Shaping a nanobody against a molybdopterin synthase subunit

The target is the bacterial molybdopterin synthase sulfur carrier subunit, a small protein that delivers sulfur during molybdenum cofactor synthesis.

Target sequence: MFNVTVEYFASLREQSGVDQEQVQVRARNYLELYRELQSKHGFDLDAAHVQVAVNDEFTLMSHPVQEGVRVVFIPPIAGG

The site combines strand residues, including E7, Q51, V72 and I74, with loop residues, including F9, D56, F58 and I77. The binder is a nanobody, numbered sequentially along its chain rather than by an antibody scheme.

Starting design: QVQLVESGGGLVQAGGSLRLSCAASRSDIYILRMGWYRQAPGKQRELVADITRGGKINYADSVKGRFTIARDNAKNTAYLQMNSLKPEDTAVYYCNANLVGDGARELWGQGTQVTVSS

Predicted structure:
Amino acid sequence: MFNVTVEYFASLREQSGVDQEQVQVRARNYLELYRELQSKHGFDLDAAHVQVAVNDEFTLMSHPVQEGVRVVFIPPIAGG
Amino acid sequence: QVQLVESGGGLVQAGGSLRLSCAASRSDIYILRMGWYRQAPGKQRELVADITRGGKINYADSVKGRFTIARDNAKNTAYLQMNSLKPEDTAVYYCNANLVGDGARELWGQGTQVTVSS
């Protein structure tokens, strides 16, 4: 079990309805974490199109979840 | 697409102050880190200061205590307050940002001249 703070940005903020939430999760990596939250909130974006930053550093979705981190899932930038 | 818009440079007497601003052209992008590098003629570009979205700050030793960096996350804008300016601070100051949303990307502004006369 990991305690993490998840920040939502752009379309994911809109679809979740919150700016951030604290969650306790068993997810082993950020891909699994995204899919759990996608199911909870009904996110439209497939995980393959979403990137993650952890404690203000770009992080691979395959990276293991760590206790107490702040996580933000970042959808693709809309074209100009 | 996404641009960094810089302002605030100029000519100032030693001991004076200037405030630089750097705004991303869009507020709907996630910027991990914003800051400034500077480059004087014949020298390598060096970090001056940067700040993360969460508020973690780094300063070059040469500017600690004289320069202050801040950011407004809602506007994707960073500010560099430069006090007690010295002739050796004369350089072109380049805004730099690291963003995510189409892979990790680095953006550079076009640069702002700061000239400190003795």

All structures and effects here are inferred from computer predictions, not measured. Each step mutates the incumbent, the best design so far. Mutated residues belong to the binder, and the residues they contact belong to the target.

Q: R53 in CDR2 forms a salt bridge with target E7, while L99 in CDR3 grazes I77. What do R53→L and L99→G do?

A: They are expected to hurt, and the starting design stays. No reliable binding pose emerges. Leucine cannot pair with E7's charge, and glycine may loosen CDR3.

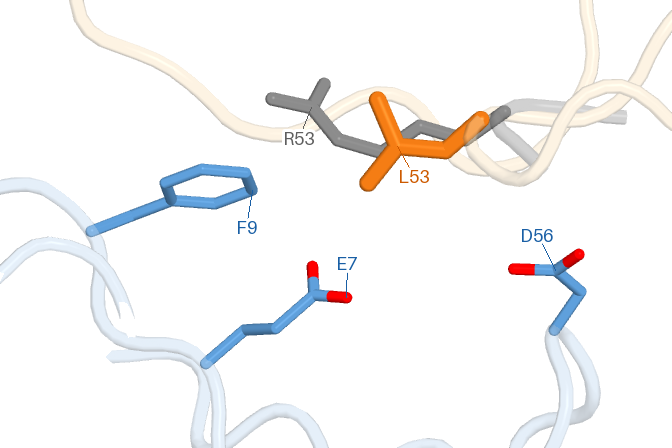
R53→L near target E7, F9 and D56, with the old side chain gray, the new one orange and target residues blue. Here and below, any dashes link polar atoms that lie close in one sampled model; the text goes by what most predictions agree on, which may be fewer bonds.

Q: Y30 in CDR1 rests against target F9, V72 and I74. The backbone of G101 in CDR3 hydrogen-bonds to Q51 and I77. What follows from Y30→D and G101→L?

A: The predicted effect is negative, and the pose is uncertain. Aspartate puts a charge against a hydrophobic patch, a plausible cost, though this step cannot separate the mutations.

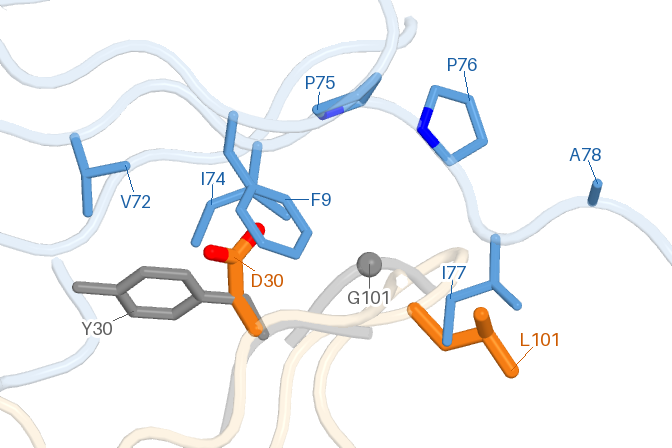
Y30→D and G101→L, overlaid on the earlier pose, near target F9, I74 and I77.

Q: In CDR1, R26 hydrogen-bonds to the backbone of target A78, D28 brushes F9, and I29 lies against I77. How do R26→L, D28→F and I29→Q fare?

A: They are predicted to weaken binding, with no dependable pose. Leucine cannot donate arginine's hydrogen bond, and glutamine is a polar neighbor for I77. Either could matter.

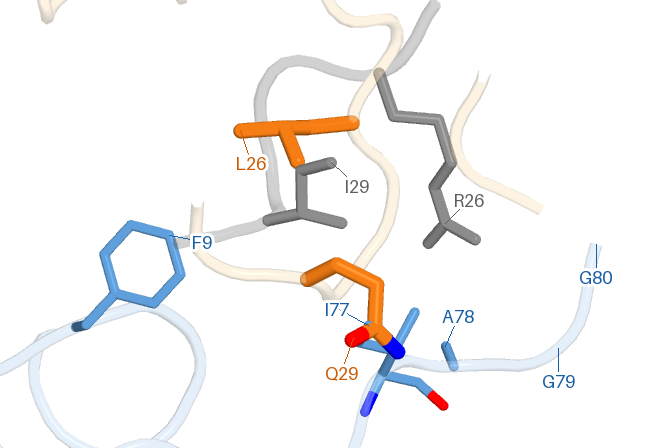
R26→L and I29→Q, overlaid on the earlier pose, near target I77 and A78.

Q: L32 in CDR1 contacts target D56 and F58, and V100 in CDR3 sits against Q51, F58 and I74. What about L32→F with V100→I?

A: The pair is expected to hurt, and its placement is unresolved. Both side chains grow beside F58, so crowding is possible.

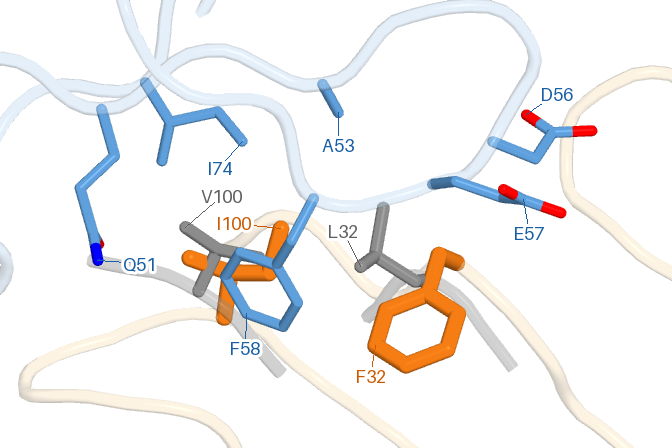
L32→F and V100→I near target D56, F58 and I74.

Q: Y30 covers target F9, V72 and I74, while T52 in CDR2 touches and hydrogen-bonds to D56. What do Y30→V and T52→Y bring?

A: The predicted effect is strongly negative, leaving no credible pose. Valine probably covers too little of the patch, and tyrosine cannot put its hydroxyl where threonine's sits.

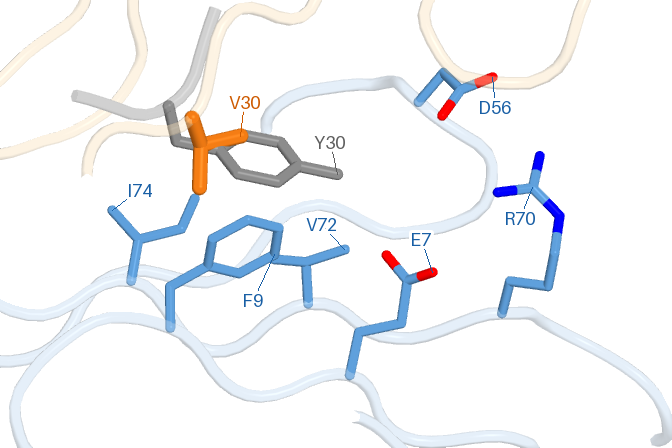
Y30→V near target F9, V72 and I74.

Q: R33 in CDR1 forms a salt bridge with target E57, Y30 meets the F9 patch, and G101 bonds to Q51 and I77. What happens with Y30→S, R33→V and G101→Y?

A: Binding is predicted to weaken greatly, and the pose is undetermined. The step removes a ring and a charge while adding bulk to CDR3, so the blame cannot be divided.

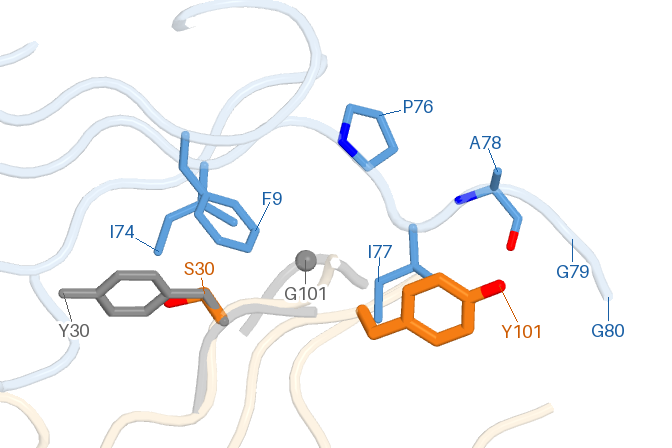
Y30→S and G101→Y, overlaid on the earlier pose, near target F9, I74 and I77.

Q: I29 touches target I77, and V100 touches Q51, F58 and I74. What do I29→F and V100→I do?

A: They are expected to help, and this becomes the incumbent. F29 extends past I77 to target G79 and G80, while I100 keeps valine's partners. Binder Y30 gains contact and a hydrogen bond with E7, and binder R105 bonds to G80's backbone, although G101 loses its bond to I77. Fuller hydrophobic contact may explain the gain. It also casts suspicion on L32→F, the earlier companion of V100→I.

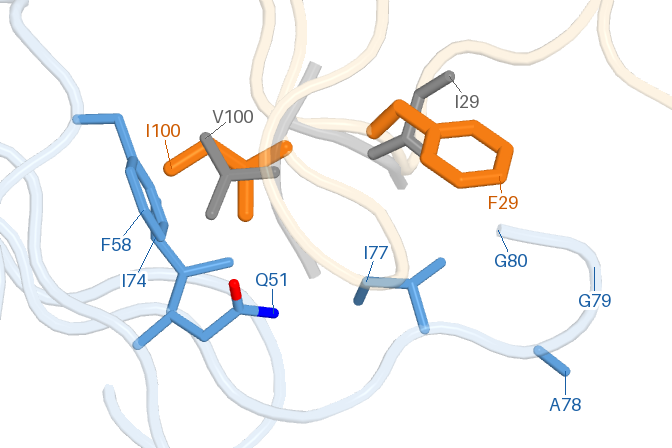
I29→F and V100→I near target F58, I74, I77 and G80.

Q: R26 bonds to the backbone of target A78. Y30 now bonds to E7 besides covering F9, V72 and I74. How do R26→W and Y30→I fare?

A: They are expected to hurt badly, and no trustworthy pose remains. Isoleucine is hydrophobic but lacks tyrosine's broad face and hydroxyl, while tryptophan may be too rigid to replace arginine.

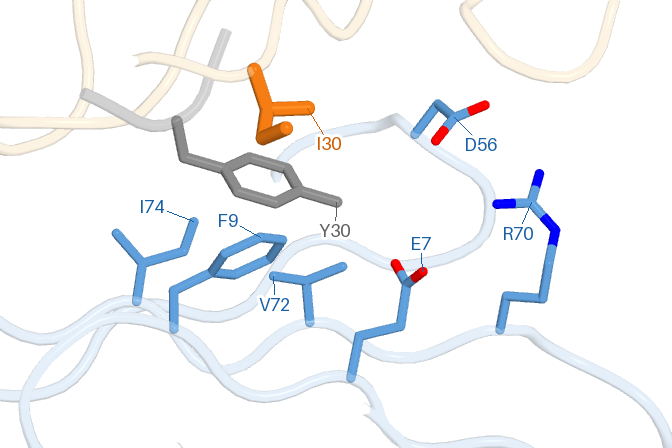
Y30→I near target E7, F9, V72 and I74.

Q: F29 lies along target I77, G79 and G80, Y30 spans E7 and the F9 patch, and G103 in CDR3 bonds through its backbone to Q51. What follows from F29→L, Y30→N and G103→Q?

A: The predicted effect is sharply negative, with the binder's position unsettled. Asparagine probably leaves the patch exposed, and any side chain at 103 might disturb the loop.

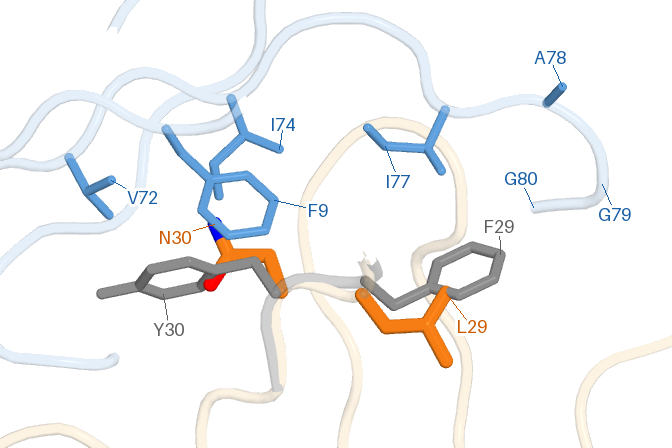
Y30→N and F29→L, overlaid on the earlier pose, near target F9, I74 and I77.

Q: F29 contacts target I77, G79 and G80, and G101's backbone bonds to Q51. What about F29→V with G101→L?

A: The pair is predicted to strengthen binding and becomes the incumbent. V29 keeps only I77, and binder R105 loses its bond to G80. L101 retains the Q51 bond and adds a side chain against I77, which may matter more than reaching the target's tail. Y30→D now looks the likelier problem in the earlier step containing G101→L.

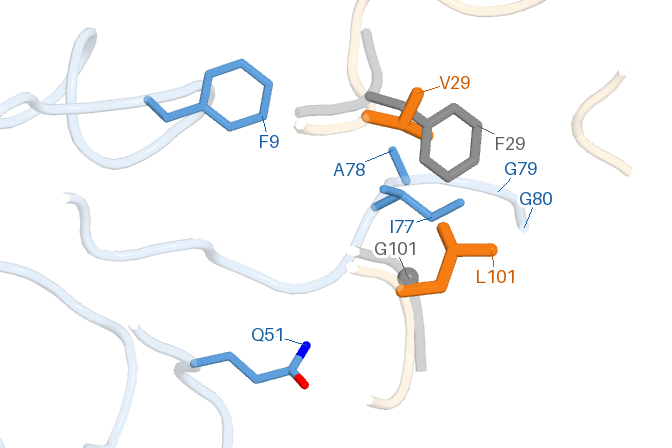
F29→V and G101→L near target Q51, I77 and G80.

Q: L32 currently touches target D56 and E57, while L101 bonds to Q51 and leans on I77. What do L32→M and L101→F do?

A: The predicted effect is about neutral, so the incumbent stays. M32 adds F58, and F101 keeps I77 but loses the Q51 bond. Binder Y30 trades its E7 bond for one to D56 and touches target A53, while binder R53 reaches F9. Gains and losses may cancel.

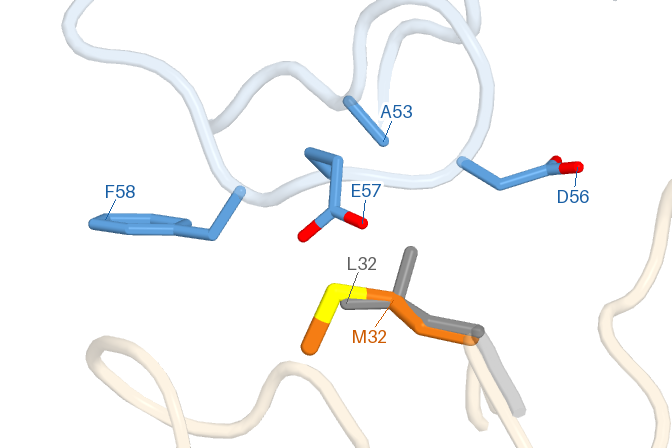
L32→M near target D56, E57 and F58.

Q: G54 in CDR2 bonds through its backbone to target D56. In CDR3, L99 has no stable target contact and A104 touches F58. How do G54→L, L99→I and A104→L fare?

A: They are expected to help, and all three enter the incumbent. L54 keeps the backbone bond and nestles against N55, D56 and R70. L104 still meets F58, and I99 makes no lasting contact. Binder D28 gains I77 and a bond to A78's backbone, while Y30 gains target A53 but loses its E7 bond. The leucines plausibly bury more surface, though no mutation is isolated.

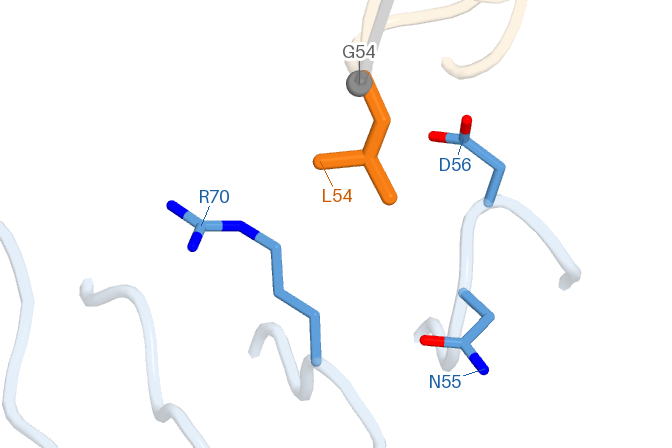
G54→L near target N55, D56 and R70.

Q: D28 touches target I77 and bonds to A78's backbone, while L101 bonds to Q51 and touches I77. What happens with D28→G and L101→V?

A: Binding is predicted to weaken markedly, and no firm pose is found. Both mutations trim side chains beside I77, possibly loosening the hold on that loop.

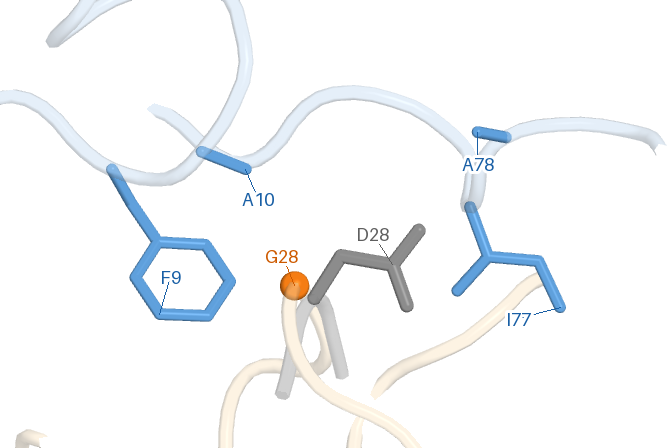
D28→G, overlaid on the earlier pose, near target I77 and A78.

Q: D28 meets target I77 and A78, L54 lies against N55, D56 and R70, and G103 bonds to Q51. What do D28→A, L54→I and G103→A bring?

A: These modest changes are expected to hurt severely, leaving the pose in doubt. Alanine lacks aspartate's polar group, and isoleucine's branching or a methyl at 103 could strain the backbone bonds.

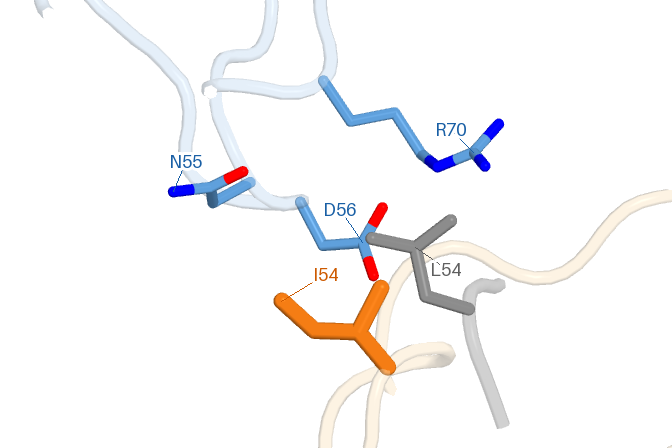
L54→I near target N55, D56 and R70.

Q: L32 contacts target D56 and F58. Binder R53 pairs with E7 and rests on F9. What about L32→F with R53→Q?

A: The predicted effect is strongly negative, without a convincing pose. Glutamine gives up the salt bridge, and the ring at 32 may again fit poorly.

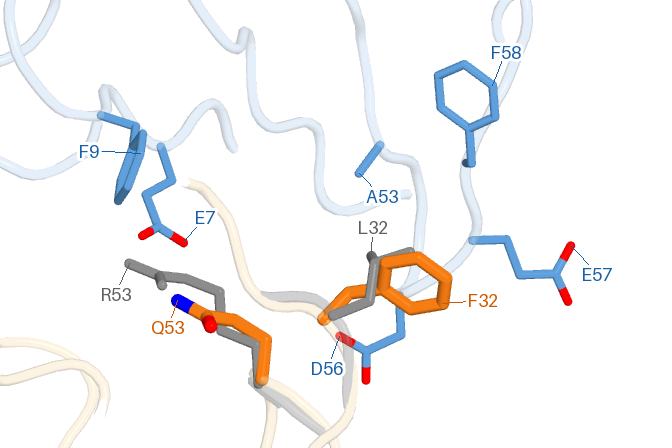
L32→F and R53→Q, overlaid on the earlier pose, near target E7, F9, D56 and F58.

Q: R26 touches target I77 and bonds to A78's backbone, while D102 in CDR3 skims Q51. How do R26→K and D102→P fare?

A: They are expected to hurt. K26 only grazes I77 and A78, and P102 remains marginal at Q51. Charge alone seems insufficient at 26, though proline may also alter CDR3.

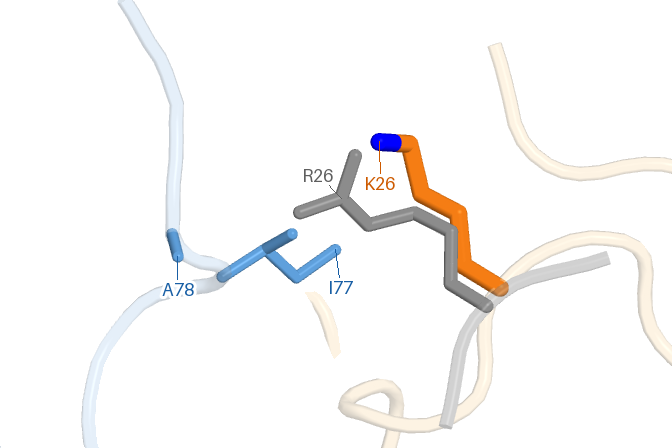
R26→K near target I77 and A78.

Q: Binder R53 engages target E7 and F9, and L54 contacts N55, D56 and R70. What follows from R53→H and L54→R?

A: They are predicted to weaken binding substantially, and the pose becomes unreliable. Histidine is shorter and mostly neutral, while arginine at 54 could be repelled by target R70.

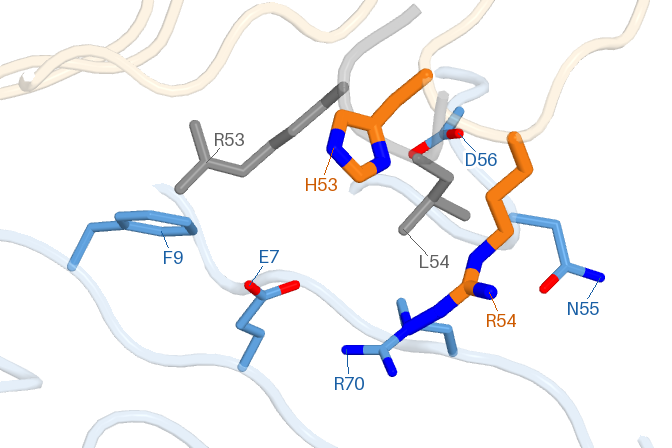
R53→H and L54→R near target E7, D56 and R70.

Q: T52 hydrogen-bonds to target D56, and binder R53 pairs with E7 beside F9. What do T52→I and R53→P do?

A: The predicted effect is very negative, with no clear pose. Neither replacement can serve the acidic partners, and proline may reshape CDR2.

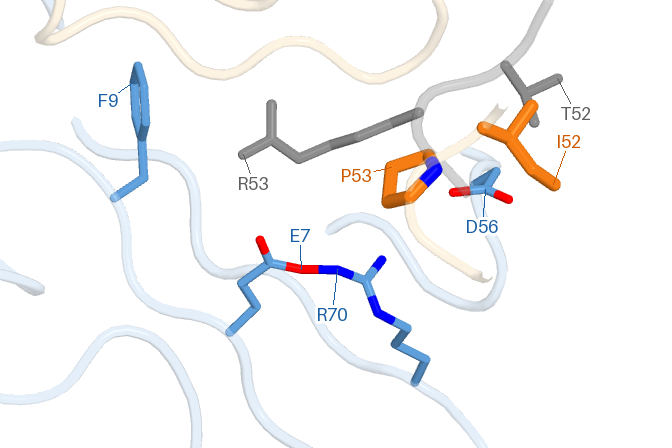
T52→I and R53→P near target E7, F9 and D56.

Q: I100 sits against target Q51, F58 and I74, and G103's backbone bonds to Q51. What happens with I100→Q and G103→A?

A: They are expected to hurt greatly. Q100 shifts to I74 and I77 and bonds to P75's backbone, while A103 has no stable contact. Binder Y30 gains F58, but L104 loses it, and D28 loses I77 and A78. The new bond apparently cannot repay the disrupted packing.

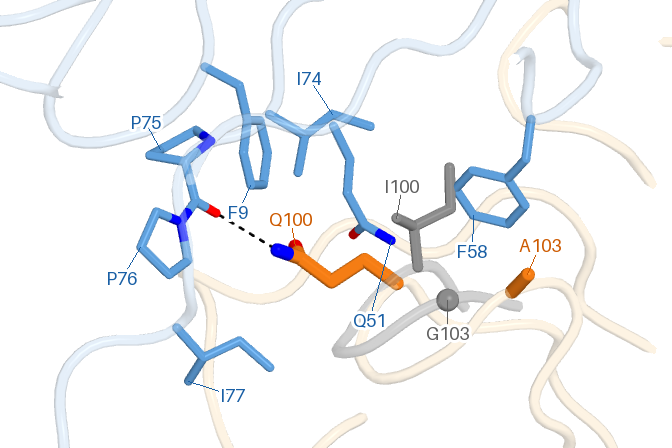
I100→Q and G103→A near target Q51, F58, I74 and P75.

The best design overall carries I29→V, G54→L, L99→I, V100→I, G101→L and A104→L. It is predicted to bind far better than the start, and its modelled interface is confident.

Final design: QVQLVESGGGLVQAGGSLRLSCAASRSDVYILRMGWYRQAPGKQRELVADITRLGKINYADSVKGRFTIARDNAKNTAYLQMNSLKPEDTAVYYCNANIILDGLRELWGQGTQVTVSS

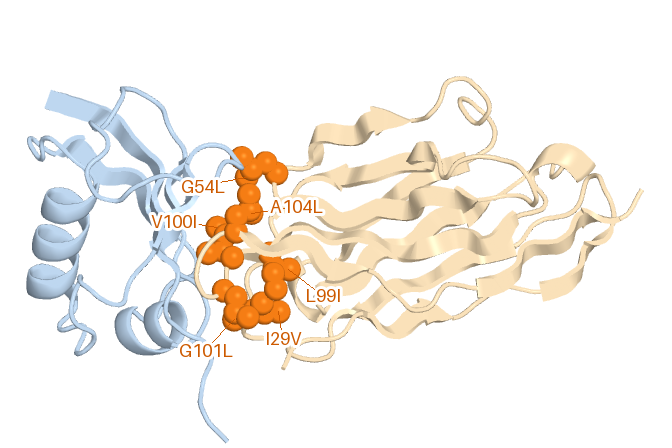
The final complex, target pale blue and binder pale orange, with side chains that differ from the start as orange spheres.

The predictions favor a hydrophobic center with polar anchors around it, although mutations always came in groups, so individual preferences are inferences. Binder Y30 supplies an aromatic face for target F9, A53, V72 and I74. Aliphatic L32, I100 and L104 surround target F58, L101 covers I77, and L54 lies against N55, D56 and R70.

Among the binder's anchors, the predictions favor R53 for target E7, T52's hydroxyl for D56, and R26 and D28 for the I77–A78 loop. Backbone bonds from L101 and G103 hold target Q51, with glycine preferred at 103.

The predictions argue against smaller residues at binder position 30, phenylalanine at 32, glutamine at 100, and replacing the anchors. Every step that changes R26, D28, Y30, T52, R53 or G103 is expected to hurt, whereas every predicted gain includes a larger hydrophobic side chain where the binder already touches the target.